# Designing a nanobody against a Trichinella CDGSH protein

A histidine is the landmark of this binding site. It ends the Cys-Asp-Gly-Ser-His motif that gives the target, CDGSH iron-sulfur domain-containing protein 1 from Trichinella, its name. The binder was a 120-residue nanobody. All structures and binding outcomes here came from computer prediction, not from measurement.

Target sequence: MPTFMDIARDFFIFVVGTCTGYLISKSTELGSKKEQLVNLSIEKESAKIVHSVDIEDIGELKAYCRCWRSKSFPFCDGSHTDHNINTGDNVGPLIVKRSP

Starting nanobody: DVQLVESGGGLVQAGGSLGLSCAASGTISSFNIMGWYRQAPGKQREMVATSYDPTNTEYADSAKGRFTISRDNAKNTVYLQMNSLKPEDTAVYYCNYYNLAGGPEIEQYWGQGTQVTVSS

Structure prediction before any mutation:
């Protein structure tokens, strides 16, 4: 016959193991989810990021970030170069210009 | 500020070749666009060739197949090789530089121009 102490120990071990497994699973899921994100740090307080530009404000040429790493987002600052080196990616800016 | 020094212009017979170069110095951004424009007398300045980086280039239709833009980022220099020149290629050729430092304002710089004259 198992004693009360045997049953209590087994129950405690089961609860700790289940909770530990759940926390490890959530930590792995959160880590995997973050690696899939395109936007890691820009304006995270907003539900979504939308920028608009009037055509008249383009002038001769503007360069817009497509790597989501620019310190001056939405404008390109060359950060795509380091991103490509670090990840093997091939992203570059969107160039918007007046046609000759 | 960016300073542009152009060279290579001159007089050449139709069908000939000419190479232009433009060296940029000063406050050079890590991402910049260099190119060549030209202006014939009485006409508006027009794009000839643009290098967005060493592997991404754009040409005007009039230059395709005859002109080749290249650049050396270590020297901050852009080149224009012009082959099969025609009298209508006669113009002042200008080096162009866009300083893309990550702001809404883009600084654009021009060289003083170099004359290319193609005689028939």
């Amino acid at each position: 016959m198992p004693t009360f102490m045997d049953i209590a120990r087994d129950f405690f071990i089961f609860v700790v193991g289940t909770c530990t497994g759940y926390l490890i699973s959530k930590s792995t899921e959160l880590g995997s989810k973050k690696e899939q994100l395109v936007n890691l740090s820009i304006e995270k307080e907003s539900a979504k990021i939308v920028h608009s530009v009037d055509i008249e404000d383009i002038g001769e040429l503007k360069a817009y970030c497509r790597c989501w790493r620019s310190k001056s987002f939405p404008f390109c600052d060359g950060s795509h170069t380091d991103h490509n080196i670090n990840t093997g990616d091939n992203v570059g800016p969107l160039i918007v210009k007046r046609s000759p | 500020d960016v300073q542009l020094v152009e060279s290579g212009g001159g007089l050449v017979q139709a069908g000939g070749s000419l190479g232009l170069s433009c060296a940029a110095s000063g406050t050079i951004s890590s991402f910049n666009i260099m190119g060549w424009y030209r202006q014939a007398p009485g006409k508006q300045r027009e794009m000839v060739a643009t290098s967005y980086d060493p592997t991404n280039t754009e040409y005007a239709d009039s230059a395709k197949g005859r002109f080749t833009i290249s650049r050396d980022n270590a020297k901050n220099t852009v080149y224009l090789q012009m082959n099969s020149l025609k009298p209508e290629d006669t113009a002042v050729y200008y080096c162009n530089y866009y300083n893309l430092a990550g702001g809404p304002e883009i600084e654009q710089y021009w060289g003083q121009g170099t004359q290319v004259t193609v005689s028939s």

Residues are numbered sequentially along each chain, not by an antibody scheme. At the start, the nanobody's Phe31 in CDR1 rested against that histidine, His80, while CDR2 reached the target's Ile95 and Lys97 and CDR3 lay across Leu61, Lys62 and Phe75. Each design mutated the best nanobody so far, called the working design, and was compared with it.

1. With G102L/P104L in CDR3, computed binding went down. Gly102 had made backbone hydrogen bonds to the target's Ser72 and Cys76, whereas Leu102 found no lasting contact. Leu104 still touched Phe75 but lacked the proline's backbone bond to Lys62. Either loss could have mattered, and the starting nanobody stayed.

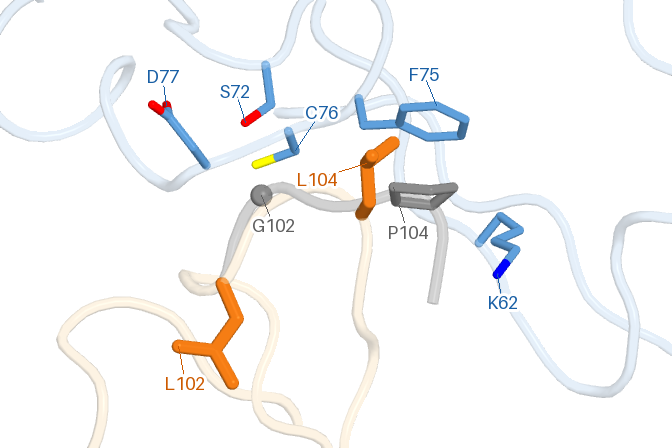
G102L/P104L near the target's Lys62, Ser72, Phe75 and Cys76, with old side chains in gray, new ones in orange and target residues in blue. Here and below, any dashes link polar atoms that lie close in one sampled model; the text counts only contacts that most of the models share.

2. F31Y/P104E was predicted to be beneficial and became the working design. Tyr31 sat against the target's Cys76, His80 and Pro93 as phenylalanine had, and Glu104 kept the proline's contacts with Lys62 and Phe75. Elsewhere, the nanobody's Gly103 took over the Cys76 bond from Gly102, which also released Ser72, and Ile33 left Leu61. These contacts did not explain the gain.

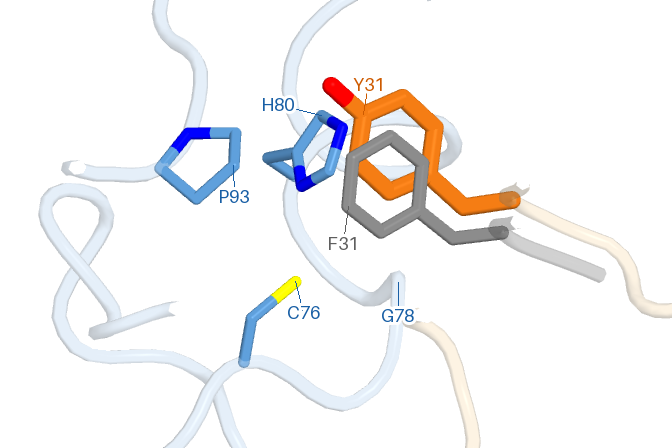
F31Y beside the target's Cys76, His80 and Pro93.

3. Y98R/E104L, both in CDR3, lowered computed binding and was dropped. Arg98 turned the tyrosine's hydrogen bond with the target's Glu60 into a salt bridge and stayed against Leu61, while Leu104 preserved the Lys62 and Phe75 contacts. No lost contact accounted for the decline, and the new charge pair was not enough to prevent it.

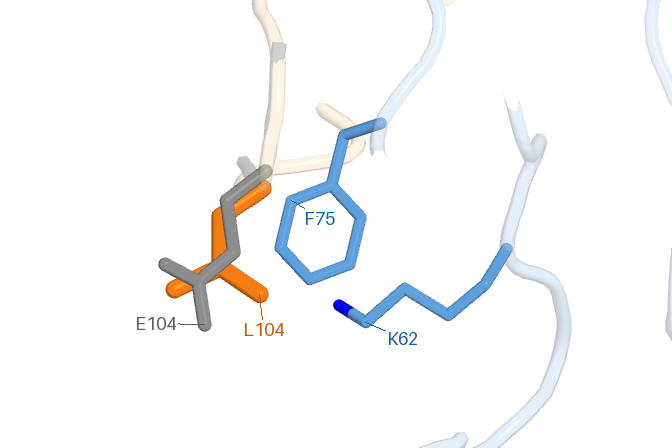
E104L with the target's Lys62 and Phe75.

4. Y31S/G102V was predicted to be deleterious. Ser31 hydrogen-bonded to the target's Thr81 but gave up the ring's hold on Cys76, His80 and Pro93, plausibly a poor trade of surface for a small polar contact. Val102 only grazed Asp77, much as glycine had grazed Cys76. The nanobody's Leu100 also lost Ala63, and Ile106 lost Lys62.

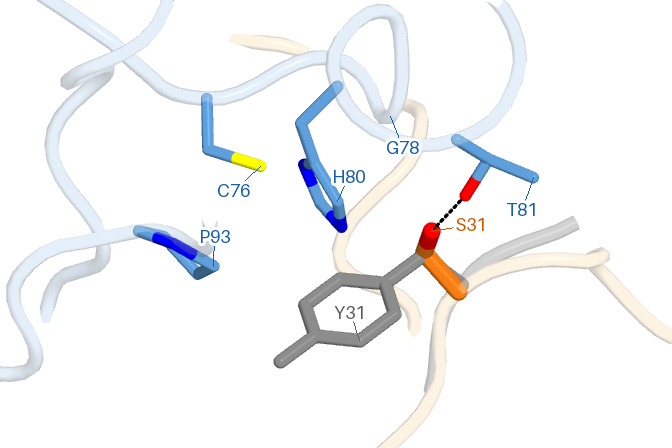
Y31S near the target's Cys76, His80, Thr81 and Pro93.

5. Computed binding went up with S30R/I106V, and both mutations were kept. In CDR1, Ser30 had only brushed the target's Asp77. The long, positive Arg30 bonded to that residue's backbone, lay against Gly78 and formed a salt bridge with Asp82. Val106 in CDR3 retained the Leu61 and Lys62 contacts. The nanobody's Ile33 regained Leu61, Tyr52 reached Lys97, and Gly102 reclaimed Cys76 from Gly103. Arginine suited this acidic patch, although the pair did not isolate its effect.

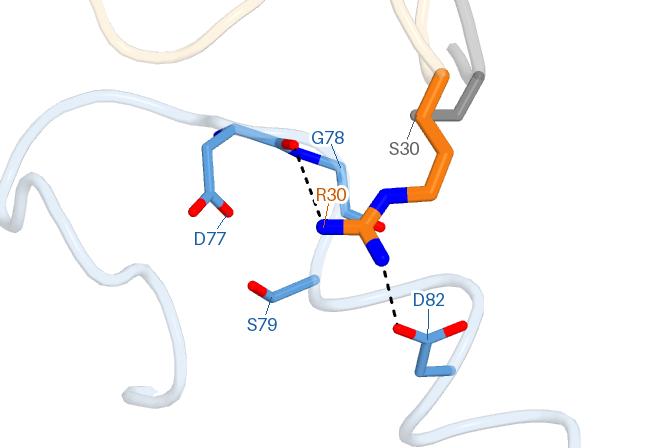
S30R beside the target's Asp77, Gly78, Ser79 and Asp82.

6. Y98P/G103N sent computed binding sharply down. Tyr98 had rested on the target's Leu61 and Gly103 had skimmed Phe75, but the mutant could not be placed reliably. Proline removes a backbone hydrogen-bond donor and asparagine is less flexible than glycine, so either might have distorted CDR3.

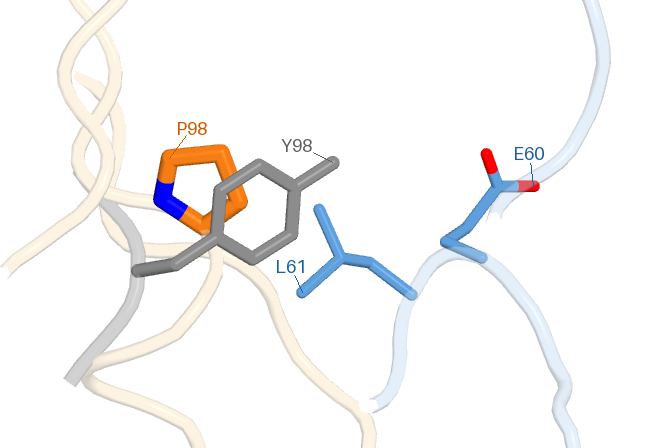
Y98P, laid onto the earlier design's pose, near the target's Glu60 and Leu61.

7. R30Y/Y31L in CDR1 was predicted to be deleterious. Tyr30 kept the bond to the target's Asp77 backbone but lost Gly78 and, being uncharged, the Asp82 salt bridge. Leu31 held Cys76 while swapping His80 and Pro93 for Asp77 and Gly78. Farther away, the Tyr52–Lys97, Gly102–Cys76 and Glu105–Lys62 links from nanobody to target disappeared, suggesting a wider loosening.

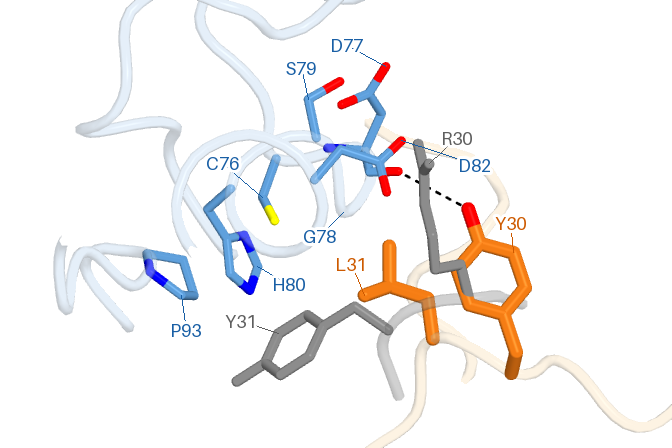
R30Y/Y31L near the target's Cys76, Asp77, His80, Asp82 and Pro93.

8. L100V alone raised computed binding and joined the working design. This CDR3 side chain switched from the target's Ala63 to Cys76, which the nanobody's Tyr31 and Gly102 also touched. The shorter, branched valine may have fitted more snugly beside that cysteine.

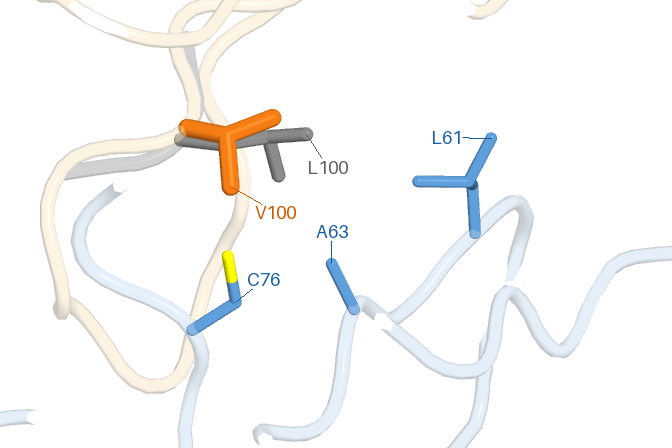
L100V among the target's Leu61, Ala63 and Cys76.

9. With R30T, computed binding went down. In the working design, Arg30 now formed salt bridges with the target's Asp77 and Asp82, hydrogen-bonded to Ser79 and the Asp77 backbone, and lay along Gly78. Thr30 merely brushed Gly78 and Thr81, and the nanobody's Gly102 lost its bond to Ser72. This single mutation supported the idea that arginine's reach and charge mattered.

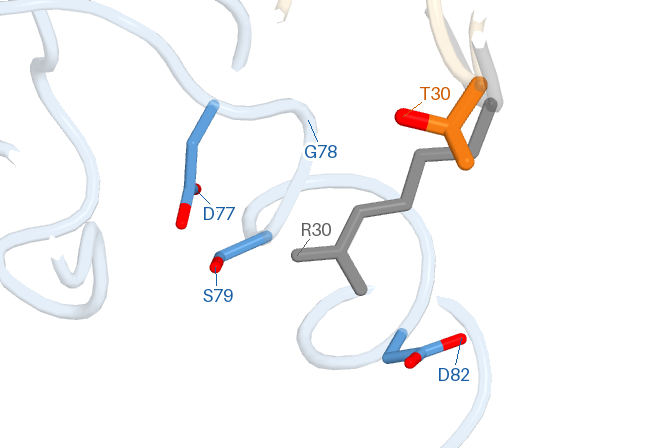
R30T with the target's Asp77, Gly78, Ser79 and Asp82.

10. Y31R/Y52L was predicted to be strongly deleterious. It removed the CDR1 ring covering the target's Cys76, His80 and Pro93 together with the CDR2 ring on Ile95. No dependable binding arrangement emerged, so the new contacts were unknown and neither mutation could be singled out.

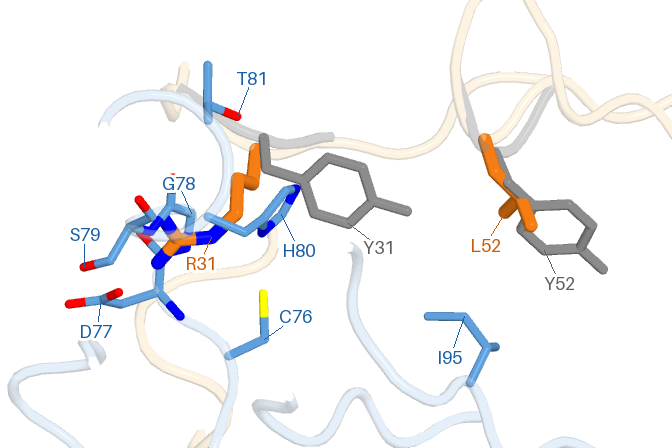
Y31R/Y52L, overlaid on the earlier design's pose, near the target's Cys76, His80 and Ile95.

11. Computed binding fell steeply with I33P/Y52F. Ile33 had touched the target's Leu61 and Tyr52 had touched Ile95, but the mutant's position was too uncertain to interpret. Proline may have strained the end of CDR1, though the missing tyrosine hydroxyl could also have contributed.

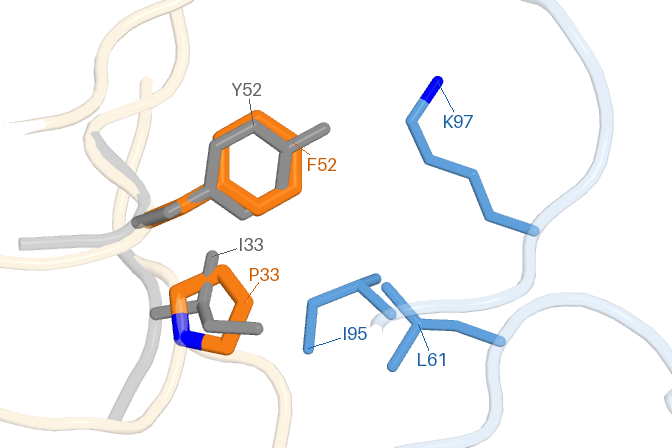
I33P/Y52F, superposed on the earlier design's pose, near the target's Leu61, Ile95 and Lys97.

12. Y31S/E105S brought a large drop in computed binding. Ser31 kept only a faint touch on the target's His80, and Ser105 in CDR3 lost the glutamate's salt bridge to Lys62. The nanobody's Arg30 also let go of Asp77 and Ser79, hinting that the neighboring ring had helped position it. New contacts from Val100 to Ala63 and Gly103 to Cys76 did not compensate.

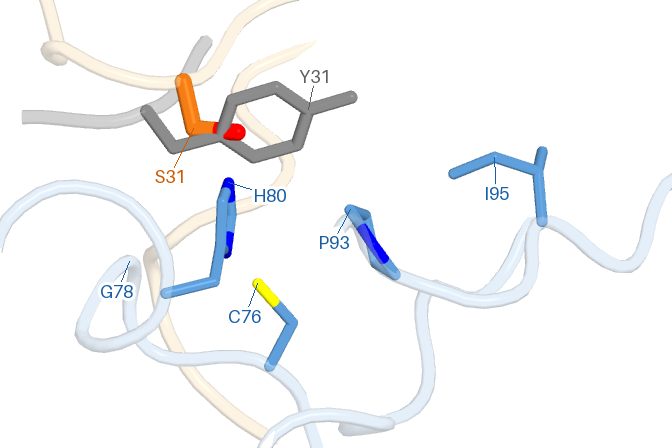
Y31S near the target's Cys76, Gly78, His80 and Pro93.

13. G102L by itself was predicted to be deleterious. As in design 1, leucine lost the backbone bonds to the target's Ser72 and Cys76 and made no stable replacement. The nanobody's Val106 gained Lys62, but Glu105 lost its salt bridge there. Glycine probably allowed a close backbone approach that a side chain obstructed.

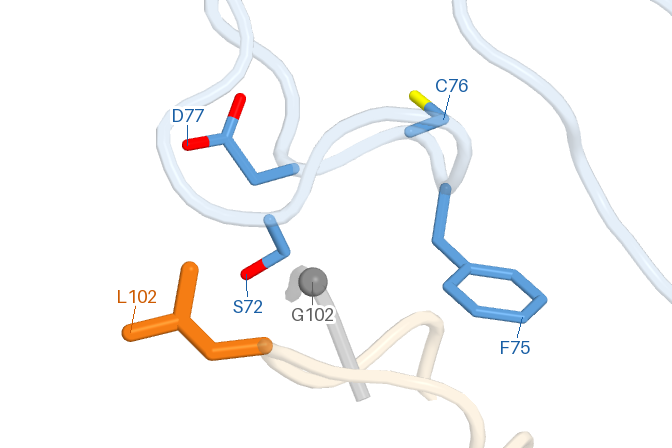
G102L beside the target's Ser72, Phe75, Cys76 and Asp77.

14. E104P was predicted to be neutral, and Glu104 stayed. The restored proline made the same backbone bond to the target's Lys62 and the same contact with Phe75, so charge seemed unimportant here. This pointed toward F31Y as the source of design 2's gain, although the surrounding sequence had since changed.

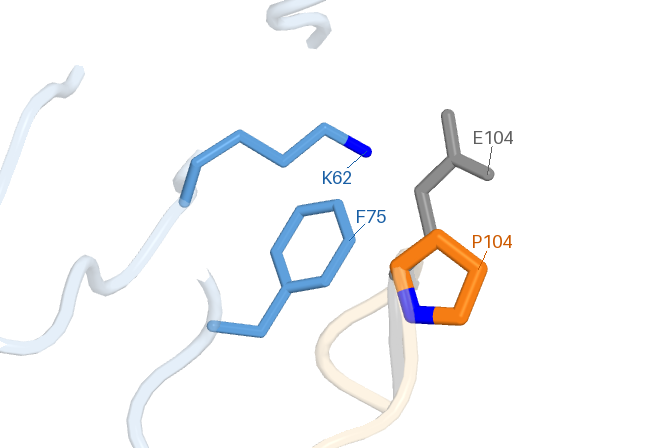
E104P next to the target's Lys62 and Phe75.

15. Computed binding went down with G102Y. Like leucine, tyrosine gave up the bonds to the target's Ser72 and Cys76 without settling against anything else, and the nanobody's Glu105 again parted from Lys62. An aromatic side chain seemed to suit this turn no more than an aliphatic one.

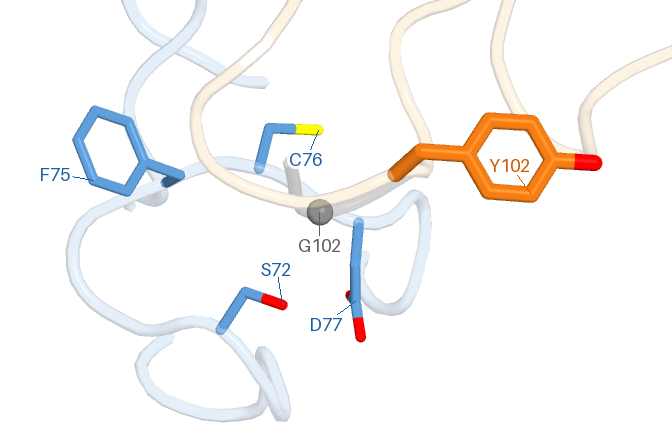
G102Y near the target's Ser72, Phe75, Cys76 and Asp77.

16. Y31W/I33V in CDR1 was predicted to be highly deleterious. Trp31 left the target's Cys76, His80 and Pro93 for Gly78 and Thr81, and the shorter Val33 no longer held Leu61. The nanobody's Arg30 lost Asp77 and Ser79, while Val106 picked up Lys62. Tryptophan may have been too bulky for the tyrosine's place, but the effects of the two mutations could not be separated.

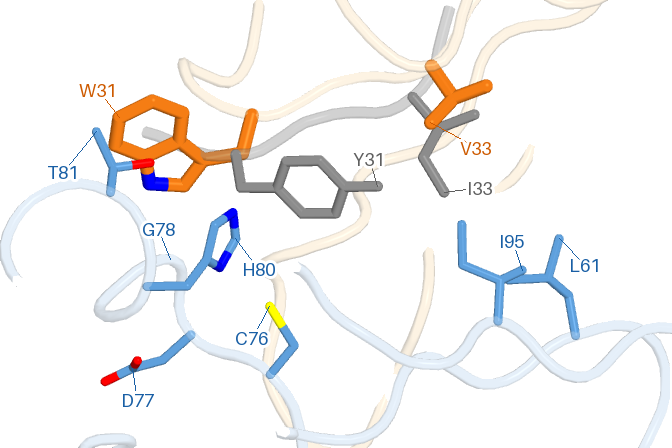
Y31W/I33V near the target's Leu61, Cys76, Gly78, His80 and Thr81.

The best nanobody overall was design 8, carrying S30R/F31Y/L100V/P104E/I106V. Its computed binding was far above that of the starting nanobody, and its interface was predicted with moderate confidence.

Final nanobody: DVQLVESGGGLVQAGGSLGLSCAASGTISRYNIMGWYRQAPGKQREMVATSYDPTNTEYADSAKGRFTISRDNAKNTVYLQMNSLKPEDTAVYYCNYYNVAGGEEVEQYWGQGTQVTVSS

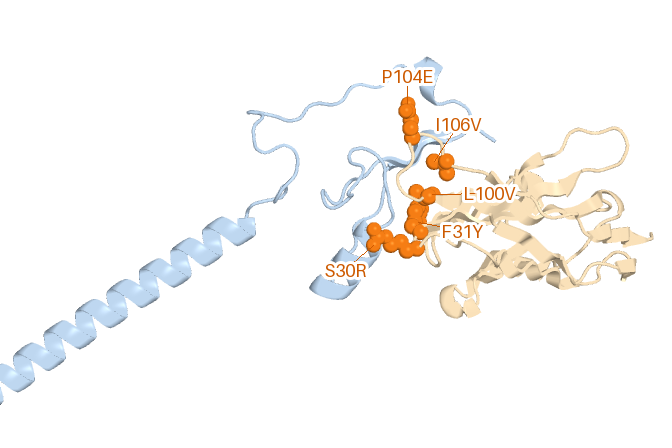
The whole final complex, with the target in pale blue, the nanobody in pale orange and side chains that differ from the start as orange spheres.

The predictions favored a binder that gathered around the target's stretch from Cys76 to Asp82. Single mutations gave the clearest guidance: a long, positive arginine at binder position 30 for Asp77 and Asp82, a compact valine at 100 against Cys76, and glycine at 102 for backbone bonds to Ser72 and Cys76. Paired mutations pointed to a tyrosine-sized ring at 31, covering Cys76, His80 and Pro93.

Around that core, the favored design placed Ile33, Tyr98 and Val106 on the target's hydrophobic Leu61, Tyr52 on Ile95, and the framework's Met47 on Pro100. Its Glu58 and Glu105 paired with Lys97 and Lys62, though none of these outer positions was tested alone. Position 104 accepted glutamate or proline. The predictions argued against bulky side chains at 102 and uncharged ones at 30 and, with the caution due to paired mutations, against serine, leucine, arginine or tryptophan at 31 and proline at 33 or 98.